# Reshaping an antibody interface, round by round

Target, plasmid maintenance system killer protein (possibly one domain of it): MTAYVIRYADRAARCKAALGTAQRASLEELEKRLSLNPFGAPAKSHRDNSWSATFEGGFIQYVVSNTHVVINVIDLVAA
Starting design, an antibody Fv with heavy chain H: and light chain L:, each numbered sequentially: VH: EVQLVESGGGVVQPGGSLRLSCVASGFTFSDAHMNWVRQAPGKGLEWVAFVNHDGSRKYYAESVRGRFTISRDDSKNTVFLQMDSLRPEDTAIYYCAKQGYDEETDSYDQILEHWGQGTLVTVSS VL: QSALTQPASVSGSPGQSITISCTGTSSDIGFYAYVSWYRQHPGEAPKAIIFDVSKRPSGISNRFSGSKFGNTASLTISGLQAEDEADYYCAAPAGGQKFLFGGGTKVTVL

Predicted starting complex, target first:
């Protein structure tokens, strides 16, 4: 399986930039896992064909393009 | 009560075709991901095909890719498996299975939560 | 070739505990977080008994428990009863939204 490139929509990118150190480290670990398998744990899918995955202190919402091998993070929520 | 009732099995010669149906009730069909799983006589379970809730994503086992087609008709609460170019190794009981969905959280679980009783397909000359 | 390896058979006496292993050949995180287990009595359809490694669907006895360690998931049946005699399959997600089953384990109650 080819590694997925992770891209952030503008709002999600701004939320990521505002994370504390521990939250950011946890998110980056999640990014590594999802880049190898965007559909594996801790990912969950939803009726709108989006996915979500948790990290320590928050979660991301993303959509997957298998054609372009891309994960597009459309939202990031942090505590 | 969730019910899944498969039909369309039978005896067919190698190279033939069959169309299986699975009629669903007891849940909101348009929310469900549906799967076909087969079991050859005396053997284990083999996942065959998947279609997501809106039909936009379909996946197949490599053993059936290019020969089998999964589809759904939400107006009839039915999922189908079109089986072409059948081989003796396709002989099995074919089960329809519903993937778990938590409506309250809008999340799909990695579980084949409900199964039908199956329909037998025999491919022999 | 199957990526999930189960023992062909396990046996125990009534009242004992038995454990069925399910070992993946992949080191990917996704396999080990979403393992599910299915019981199949002879002549019947499979029934889900465990998902997400250790969660029980509604109506499943707490005699069934699941766990994982490293690359191996385990199903434990405590207080073994005659009705537990069946075939048991593990399953996990595989690339995309596919499923992959183990080869199955026949449980015999002595």
């Amino acid at each position: 399986m080819t590694a997925y490139v992770i891209r952030y929509a503008d709002r999600a990118a701004r939320c990521k930039a505002a994370l504390g150190t521990a939250q950011r480290a946890s998110l980056e670990e999640l990014e590594k896992r999802l880049s190898l398998n965007p559909f594996g744990a801790p990912a969950k899918s939803h009726r709108d064909n989006s996915w979500s995955a948790t990290f320590e202190g928050g979660f991301i919402q993303y959509v997957v393009s298998n054609t372009h091998v891309v994960i597009n993070v459309i939202d990031l929520v942090a505590a | 009560e969730v019910q899944l009732v498969e039909s369309g099995g039978g005896v067919v010669q190698p190279g033939g075709s069959l169309r299986l149906s699975c009629v669903a009730s007891g849940f909101t069909f348009s929310d469900a991901h549906m799967n076909w799983v087969r079991q050859a006589p005396g053997k284990g379970l083999e996942w065959v095909a998947f279609v997501n809730h809106d039909g936009s994503r379909k996946y197949y086992a490599e053993s059936v890719r290019g020969r089998f087609t999964i589809s759904r008709d939400d107006s009839k609460n039915t999922v189908f498996l079109q089986m072409d170019s059948l081989r003796p190794e396709d002989t099995a009981i074919y089960y329809c299975a519903k993937q778990g969905y938590d409506e309250e959280t809008d999340s799909y679980d990695q579980i084949l939560e409900h199964w039908g009783q199956g329909t037998l397909v025999t491919v022999s000359s | 070739q199957s990526a999930l390896t189960q023992p062909a058979s396990v046996s125990g006496s009534p009242g004992q505990s038995i454990t069925i292993s399910c070992t993946g050949t992949s080191s990917d995180i996704g396999f080990y977080a979403y393992v599910s287990w299915y019981r199949q009595h002879p002549g019947e359809a499979p029934k889900a008994i465990i998902f997400d490694v250790s969660k029980r669907p509604s109506g499943i006895s707490n005699r069934f428990s699941g766990s994982k360690f490293g690359n191996t998931a385990s199903l434990t049946i405590s207080g073994l009863q005659a009705e537990d005699e069946a075939d048991y399959y593990c399953a996990a997600p595989a690339g995309g939204q596919k499923f992959l089953f183990g080869g199955g384990t026949k449980v015999t109650v002595l």

All structures and binding outcomes below are computed, not measured, and any of them could be wrong.

## Round 1: H:Arg57His/H:Tyr108Asn

Once the H:Arg57His/H:Tyr108Asn variant is considered, binding to the target is expected to decrease sharply relative to the incumbent, here the starting design, which stays in place. H:Arg57, in CDR-H2, had no lasting contact with the target. H:Tyr108, in CDR-H3, shared a backbone-to-backbone hydrogen bond with target Ser45 and packed on Ser45, His46 and Arg47. The variant's placement on the target was too uncertain to read new contacts. The smaller, non-aromatic asparagine probably gives up packing, but the two mutations were not separated.

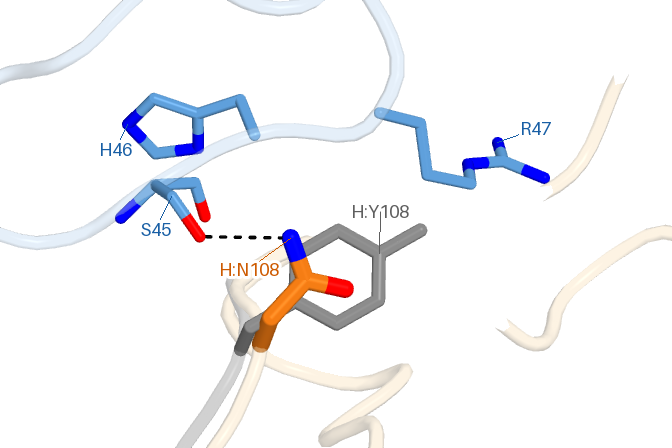
H:Tyr108Asn near target Ser45, His46 and Arg47, with the old side chain in gray, the new one in orange and the target in blue. Each close-up shows one of several predicted models, with close polar atoms joined by dashes; the description keeps to bonds found in a majority of the models.

## Round 2: H:Asp106Gly

Record: substitution set H:Asp106Gly; standing against the incumbent: predicted to underperform it. The incumbent was kept. H:Asp106, in CDR-H3, made a backbone hydrogen bond to target His46, packed on His46 and Arg47, and used its side chain to hydrogen-bond the backbone of Arg47. Glycine kept only the backbone bond to His46. Having no side chain, it presumably could not replace the rest.

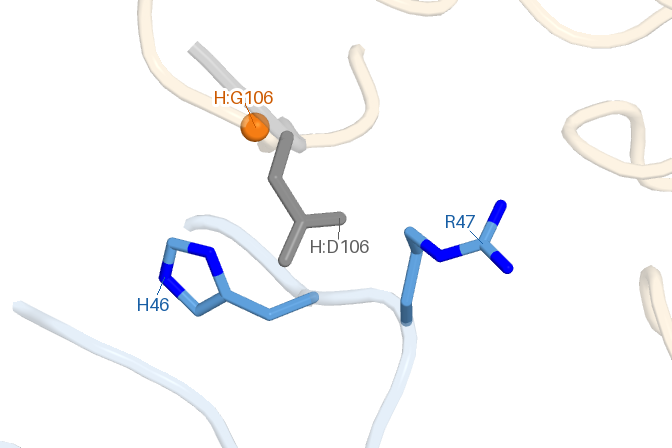
H:Asp106Gly beside target His46 and Arg47.

## Round 3: H:His33Tyr/H:His53Asn/H:Tyr101Phe/H:Gln110Tyr

Bottom line on H:His33Tyr/H:His53Asn/H:Tyr101Phe/H:Gln110Tyr: improved binding, by prediction, and a new incumbent carrying all four mutations. In CDR-H1, H:Tyr33 gained a hydrogen bond to target Ser45, where histidine had no stable contact. In CDR-H2, H:Asn53 kept histidine's hydrogen bond to the backbone of Arg47 but lost its packing there. In CDR-H3, H:Phe101 still packed on Arg47, while H:Tyr110 hydrogen-bonded the backbone of Ala43, replacing a glancing approach to Phe39.

Elsewhere, H:Asp106 exchanged its side-chain bond to the Arg47 backbone for a salt bridge with Arg47. L:Tyr32 began packing on Ala41; L:Tyr34 gained packing on Lys44 but lost its packing on Gly40 and its bond to the Ala43 backbone. The new polar contacts may explain the gain, but no single mutation can be credited.

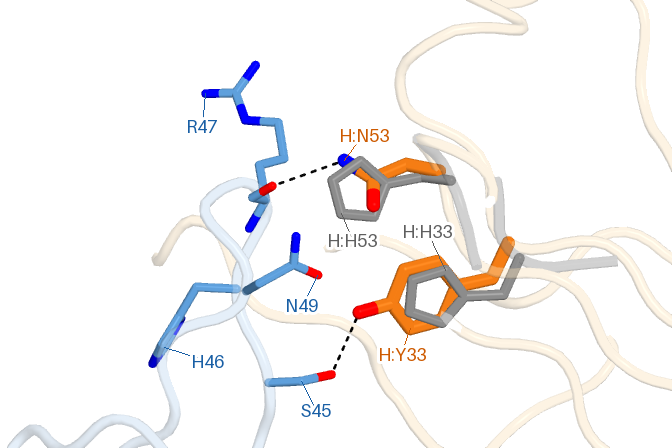
H:His33Tyr and H:His53Asn near target Ser45, His46, Arg47 and Asn49.

## Round 4: L:Phe31Gln

Here L:Phe31Gln is examined. Binding to the target is predicted to be essentially unaffected by it, so the mutation was not carried forward. L:Phe31, in CDR-L1, had no lasting contact with the target; glutamine packed on target Arg33. That extra contact apparently adds little by itself.

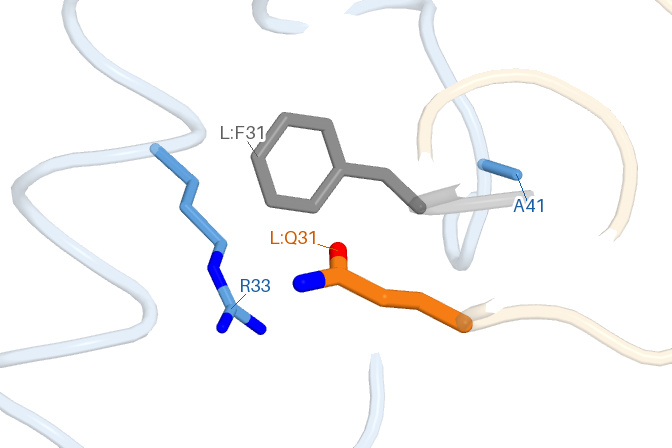
L:Phe31Gln near target Arg33 and Ala41.

## Round 5: H:Asp54Ile/H:Phe101Ile/H:Asp106Asn/L:Asp52Phe

Given H:Asp54Ile/H:Phe101Ile/H:Asp106Asn/L:Asp52Phe, the variant is expected to fall far short of the incumbent in binding the target. The incumbent remained. In CDR-H2, H:Asp54 had hydrogen-bonded target Asn49. In CDR-H3, H:Phe101 had packed on Arg47, and H:Asp106 had joined His46 through its backbone and Arg47 through packing and a salt bridge. In CDR-L2, L:Asp52 had formed a salt bridge with Lys44. The variant had no dependable placement, so its contacts are unknown. Removing three negative charges facing a basic surface is a plausible cause, though the mutations cannot be ranked.

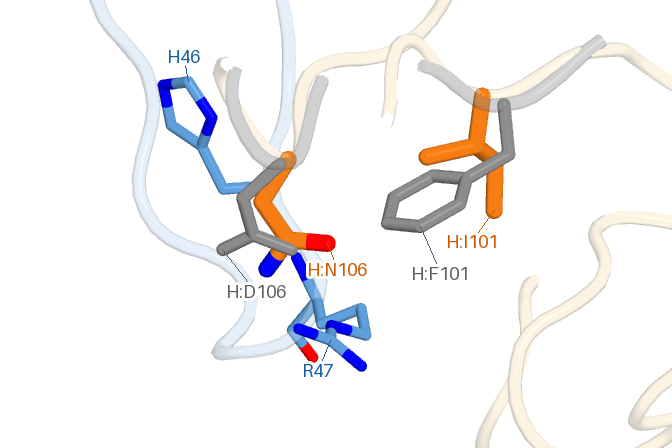
H:Asp106Asn and H:Phe101Ile near target His46 and Arg47, with the variant laid onto the earlier design's pose.

## Round 6: H:Tyr33Phe

Under H:Tyr33Phe, affinity for the target is predicted to go down steeply, and the incumbent was retained. This CDR-H1 mutation removes only a hydroxyl group. Tyrosine's hydrogen bond to target Ser45 disappeared, leaving phenylalanine just grazing that residue. On the light chain, L:Phe31 gained packing on Pro42 and L:Tyr32 a hydrogen bond to the backbone of Ala41, yet neither made up the loss. The aromatic ring alone seems insufficient here; the polar hydroxyl appears to matter.

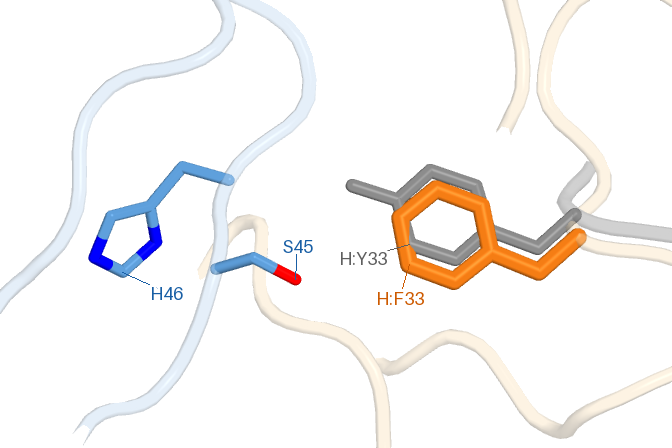
H:Tyr33Phe near target Ser45 and His46.

## Round 7: L:Phe99Asn

Once the L:Phe99Asn variant is considered, binding to the target is expected to stay about level with the incumbent, which was left unchanged. Position 99 lies in CDR-L3, and neither phenylalanine nor asparagine had a stable contact with the target. Exchanging an aromatic side chain for a polar one probably matters little where the target is out of reach.

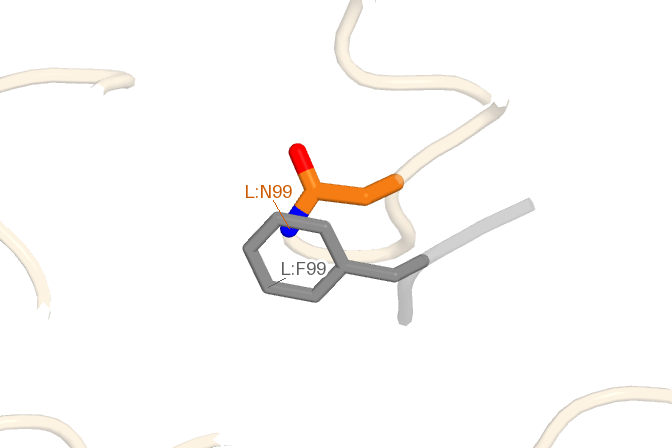
L:Phe99Asn, with no target residue close enough to be drawn.

## Round 8: H:Ile111Val

Record: substitution set H:Ile111Val; standing against the incumbent: predicted to match it closely. The mutation was not carried forward. Position 111 is in CDR-H3, but neither side chain held a contact with the target. Valine is only slightly smaller and equally nonpolar, which fits the flat result.

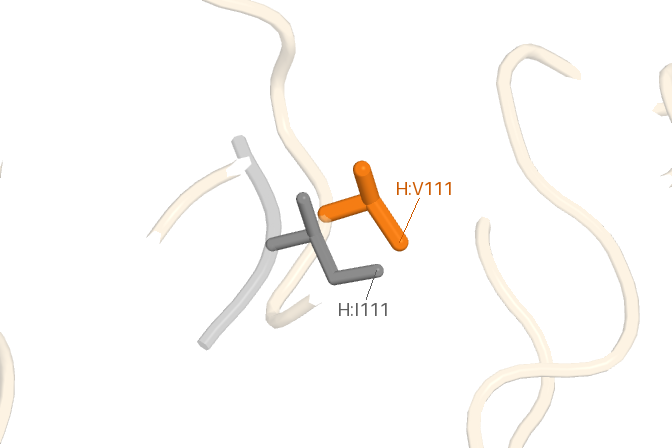
H:Ile111Val, with no target residue close enough to be drawn.

## Round 9: H:Asp31Ser

Bottom line on H:Asp31Ser: much poorer binding, by prediction, with the incumbent unchanged. H:Asp31, in CDR-H1, packed on target Arg47 and formed a salt bridge with it. The serine variant could not be placed reliably, so no replacement contact can be described. Serine is polar but uncharged and cannot form that salt bridge, a likely reason for the fall.

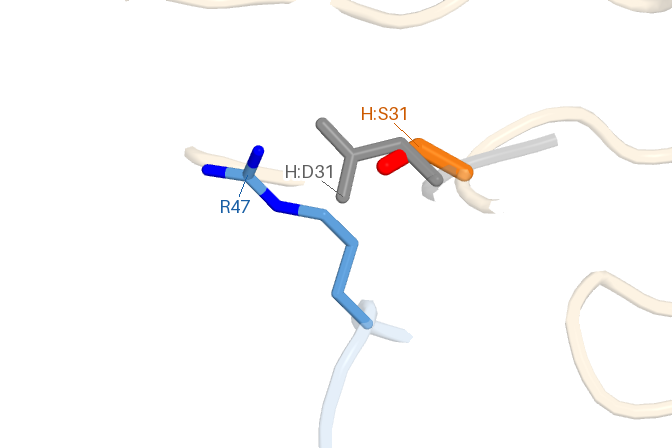
H:Asp31Ser near target Arg47.

## Round 10: H:Asn53Asp

Here H:Asn53Asp is examined. Binding to the target is predicted to be strongly diminished by it, and the incumbent stood. In CDR-H2, H:Asn53 had hydrogen-bonded the backbone of target Arg47. Aspartate, nearly the same size, lost that bond and only skimmed Arg47 and Asn49. H:Ser107 gained packing on His46, without rescuing the prediction. The likely lesson is that a neutral side chain suits this spot better than a negative one, even with an arginine nearby.

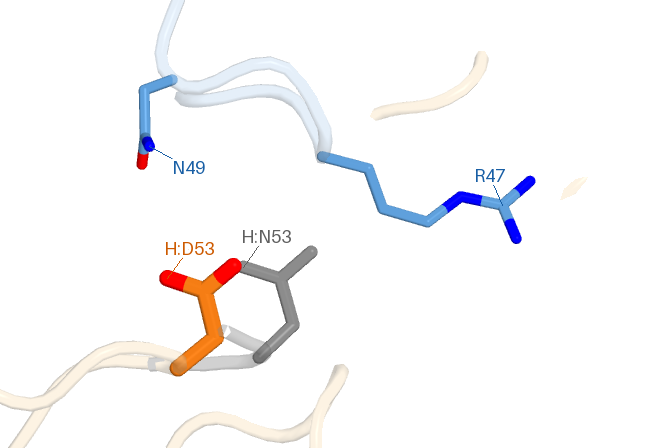
H:Asn53Asp near target Arg47 and Asn49.

## Round 11: H:Tyr33Leu/H:Asp109Glu/H:Tyr110Asn/L:Gln97Phe

Given H:Tyr33Leu/H:Asp109Glu/H:Tyr110Asn/L:Gln97Phe, the variant is expected to fall short of the incumbent in binding the target. None of the four was carried forward. H:Leu33 lost the CDR-H1 hydrogen bond to target Ser45. In CDR-H3, H:Glu109 kept the charge of aspartate but not its salt bridge with Lys44, and H:Asn110 lost tyrosine's bond to the backbone of Ala43. In CDR-L3, L:Phe97 turned glutamine's marginal contact with Ser45 and Trp51 into packing.

H:Tyr108 also gained packing on Ser45, while H:Asp54 lost its hydrogen bond to Asn49. Overall, the added aromatic packing probably did not repay the lost polar contacts, but the individual effects remain tangled.

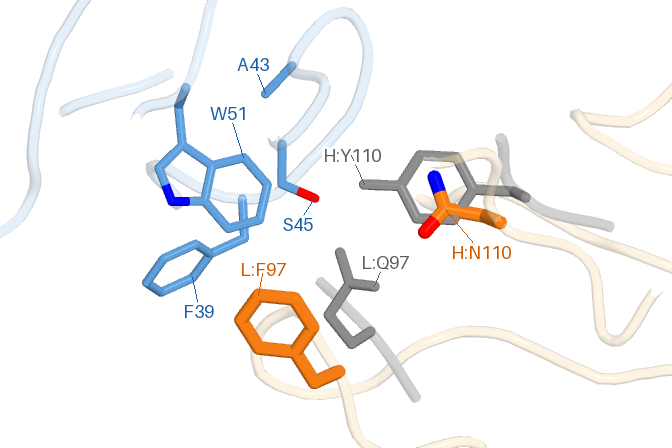
L:Gln97Phe and H:Tyr110Asn near target Phe39, Ala43, Ser45 and Trp51.

## Round 12: H:Arg57Glu

Under H:Arg57Glu, affinity for the target is predicted to go down, so the incumbent was kept. In this incumbent, H:Arg57 in CDR-H2 packed on target Trp51. Glutamate held no lasting contact, although L:Gln97 gained a hydrogen bond to Ser45. The shorter, oppositely charged side chain seems a poor substitute for arginine beside the tryptophan.

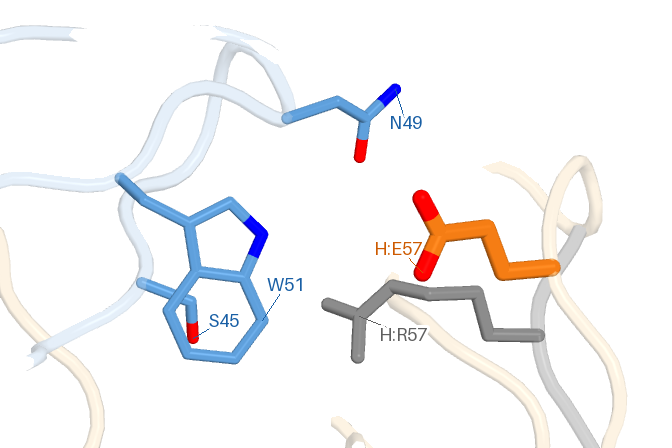
H:Arg57Glu near target Ser45, Asn49 and Trp51.

## Round 13: H:Thr105Arg

Once the H:Thr105Arg variant is considered, binding to the target is expected to stay roughly level with the incumbent, which was not replaced. In CDR-H3, both threonine and arginine came only marginally near target His46. L:Tyr32 gained a hydrogen bond to the backbone of Ala41, with no clear benefit. Extra size and positive charge probably count for little where the side chain finds no firm partner.

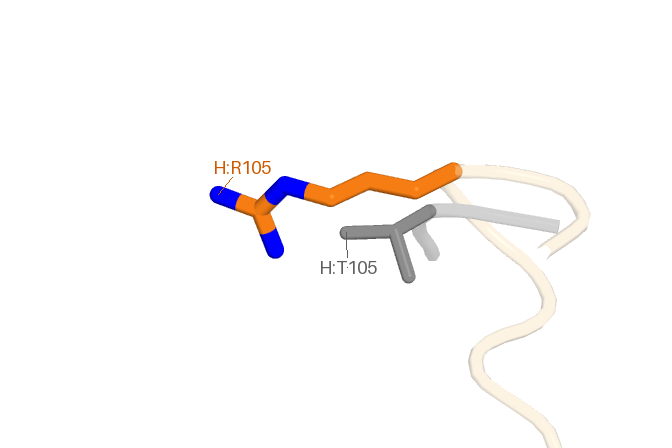
H:Thr105Arg, with no target residue close enough to be drawn.

## Round 14: L:Gln97Glu

Record: substitution set L:Gln97Glu; standing against the incumbent: predicted to outperform it. The mutation was carried into a new incumbent. In CDR-L3, glutamine had only brushed target Ser45 and Trp51, whereas glutamate packed on Trp51. H:Arg57 also gained a hydrogen bond to Asn49. These contacts fit the improvement, but they do not show why the negative charge should bring it about.

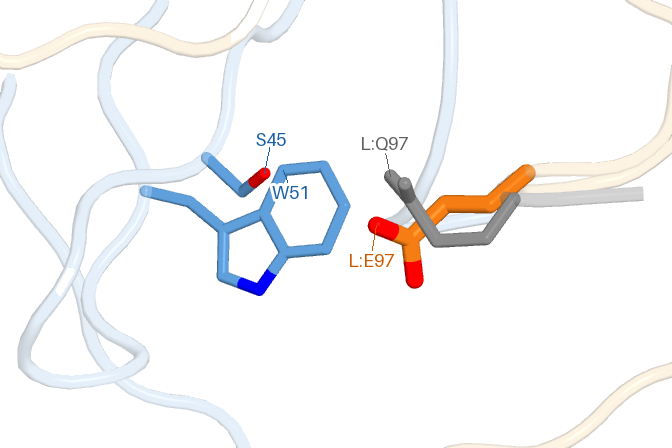
L:Gln97Glu near target Ser45 and Trp51.

## Round 15: L:Phe31Gln/L:Ala33Asp

Bottom line on L:Phe31Gln/L:Ala33Asp: improved binding, by prediction, and both mutations entered the new incumbent. Both lie in CDR-L1. L:Phe31 had packed on target Arg33; glutamine made only slight contact with Arg33 and Pro42. Neither L:Ala33 nor L:Asp33 had a stable contact.

Elsewhere, H:Arg57 gained packing on Phe39 and H:Glu103 a salt bridge with Arg47, while H:Ser107 lost its packing on Lys44 and L:Asp52 its salt bridge there. L:Phe31Gln alone was level in an earlier incumbent, so L:Asp33 or the pairing may matter. Added negative charge could suit this basic target surface from a distance, but the direct contacts do not establish it.

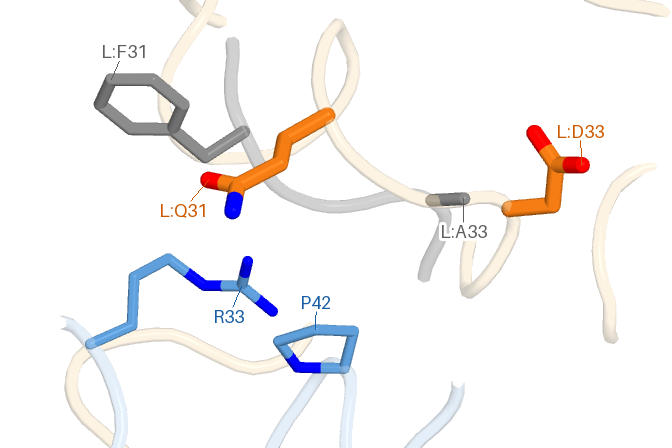
L:Phe31Gln and L:Ala33Asp near target Arg33 and Pro42.

## Round 16: H:Asp31Leu/H:Ser107Ile/H:Asp109Thr/L:Tyr34Ala

Here H:Asp31Leu/H:Ser107Ile/H:Asp109Thr/L:Tyr34Ala is examined. Binding to the target is predicted to be greatly diminished by it, and the incumbent held. In CDR-H1, H:Asp31 had packed on and salt-bridged target Arg47. In CDR-H3, H:Ser107 had hydrogen-bonded His46 and H:Asp109 had salt-bridged Lys44. In CDR-L1, L:Tyr34 had packed on Ala41, Pro42 and Lys44 and hydrogen-bonded the backbone of Pro42. The variant gave no trustworthy placement. Losing two acidic partners for basic residues probably contributed, but the shares are unknown.

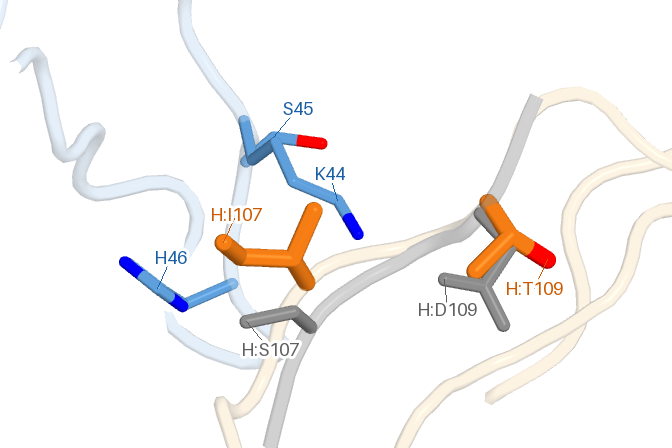
H:Ser107Ile and H:Asp109Thr near target Lys44, Ser45 and His46, with the variant laid onto the earlier design's pose.

## The final design

The overall best is the incumbent from round 15, predicted to bind far better than the starting design. It combines the mutations carried forward in rounds 3, 14 and 15.

Final design: VH: EVQLVESGGGVVQPGGSLRLSCVASGFTFSDAYMNWVRQAPGKGLEWVAFVNNDGSRKYYAESVRGRFTISRDDSKNTVFLQMDSLRPEDTAIYYCAKQGFDEETDSYDYILEHWGQGTLVTVSS VL: QSALTQPASVSGSPGQSITISCTGTSSDIGQYDYVSWYRQHPGEAPKAIIFDVSKRPSGISNRFSGSKFGNTASLTISGLQAEDEADYYCAAPAGGEKFLFGGGTKVTVL

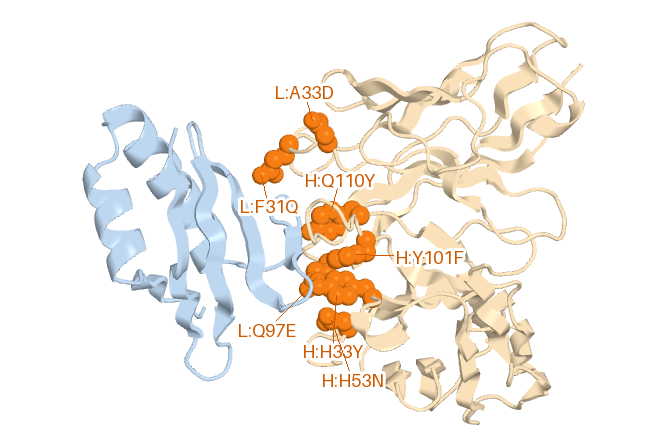
The whole final complex, with the target in pale blue, the binder in pale orange and the side chains that differ from the start as orange spheres.

## What this target wants from a binder

The predictions favor acidic side chains facing target Lys44 and Arg47. H:Asp31 has the clearest support, since serine alone was costly. H:Asp106 also deserves protection: glycine alone weakened predicted binding. H:Asp109 pairs with Lys44, but its replacements were tested only in groups.

Negative charge is not welcome everywhere. H:53 favors neutral asparagine over aspartate, and H:57 favors arginine over glutamate, next to target Trp51, Phe39 and Asn49. At L:97, by contrast, glutamate is favored over glutamine.

H:33 needs tyrosine's hydroxyl as well as its ring, because phenylalanine was much worse. Aromatic residues at H:101, H:108, H:110 and L:34 also look worth keeping for their contacts along the target surface, though their replacements came only in combinations. L:Asp33 is promising but unproven by itself.

The sites to leave for other purposes are H:105, H:111 and L:99, where the mutations tried changed little. Above all, the predictions advise against trading the polar and charged contacts around Lys44, Ser45 and Arg47 for purely greasy side chains.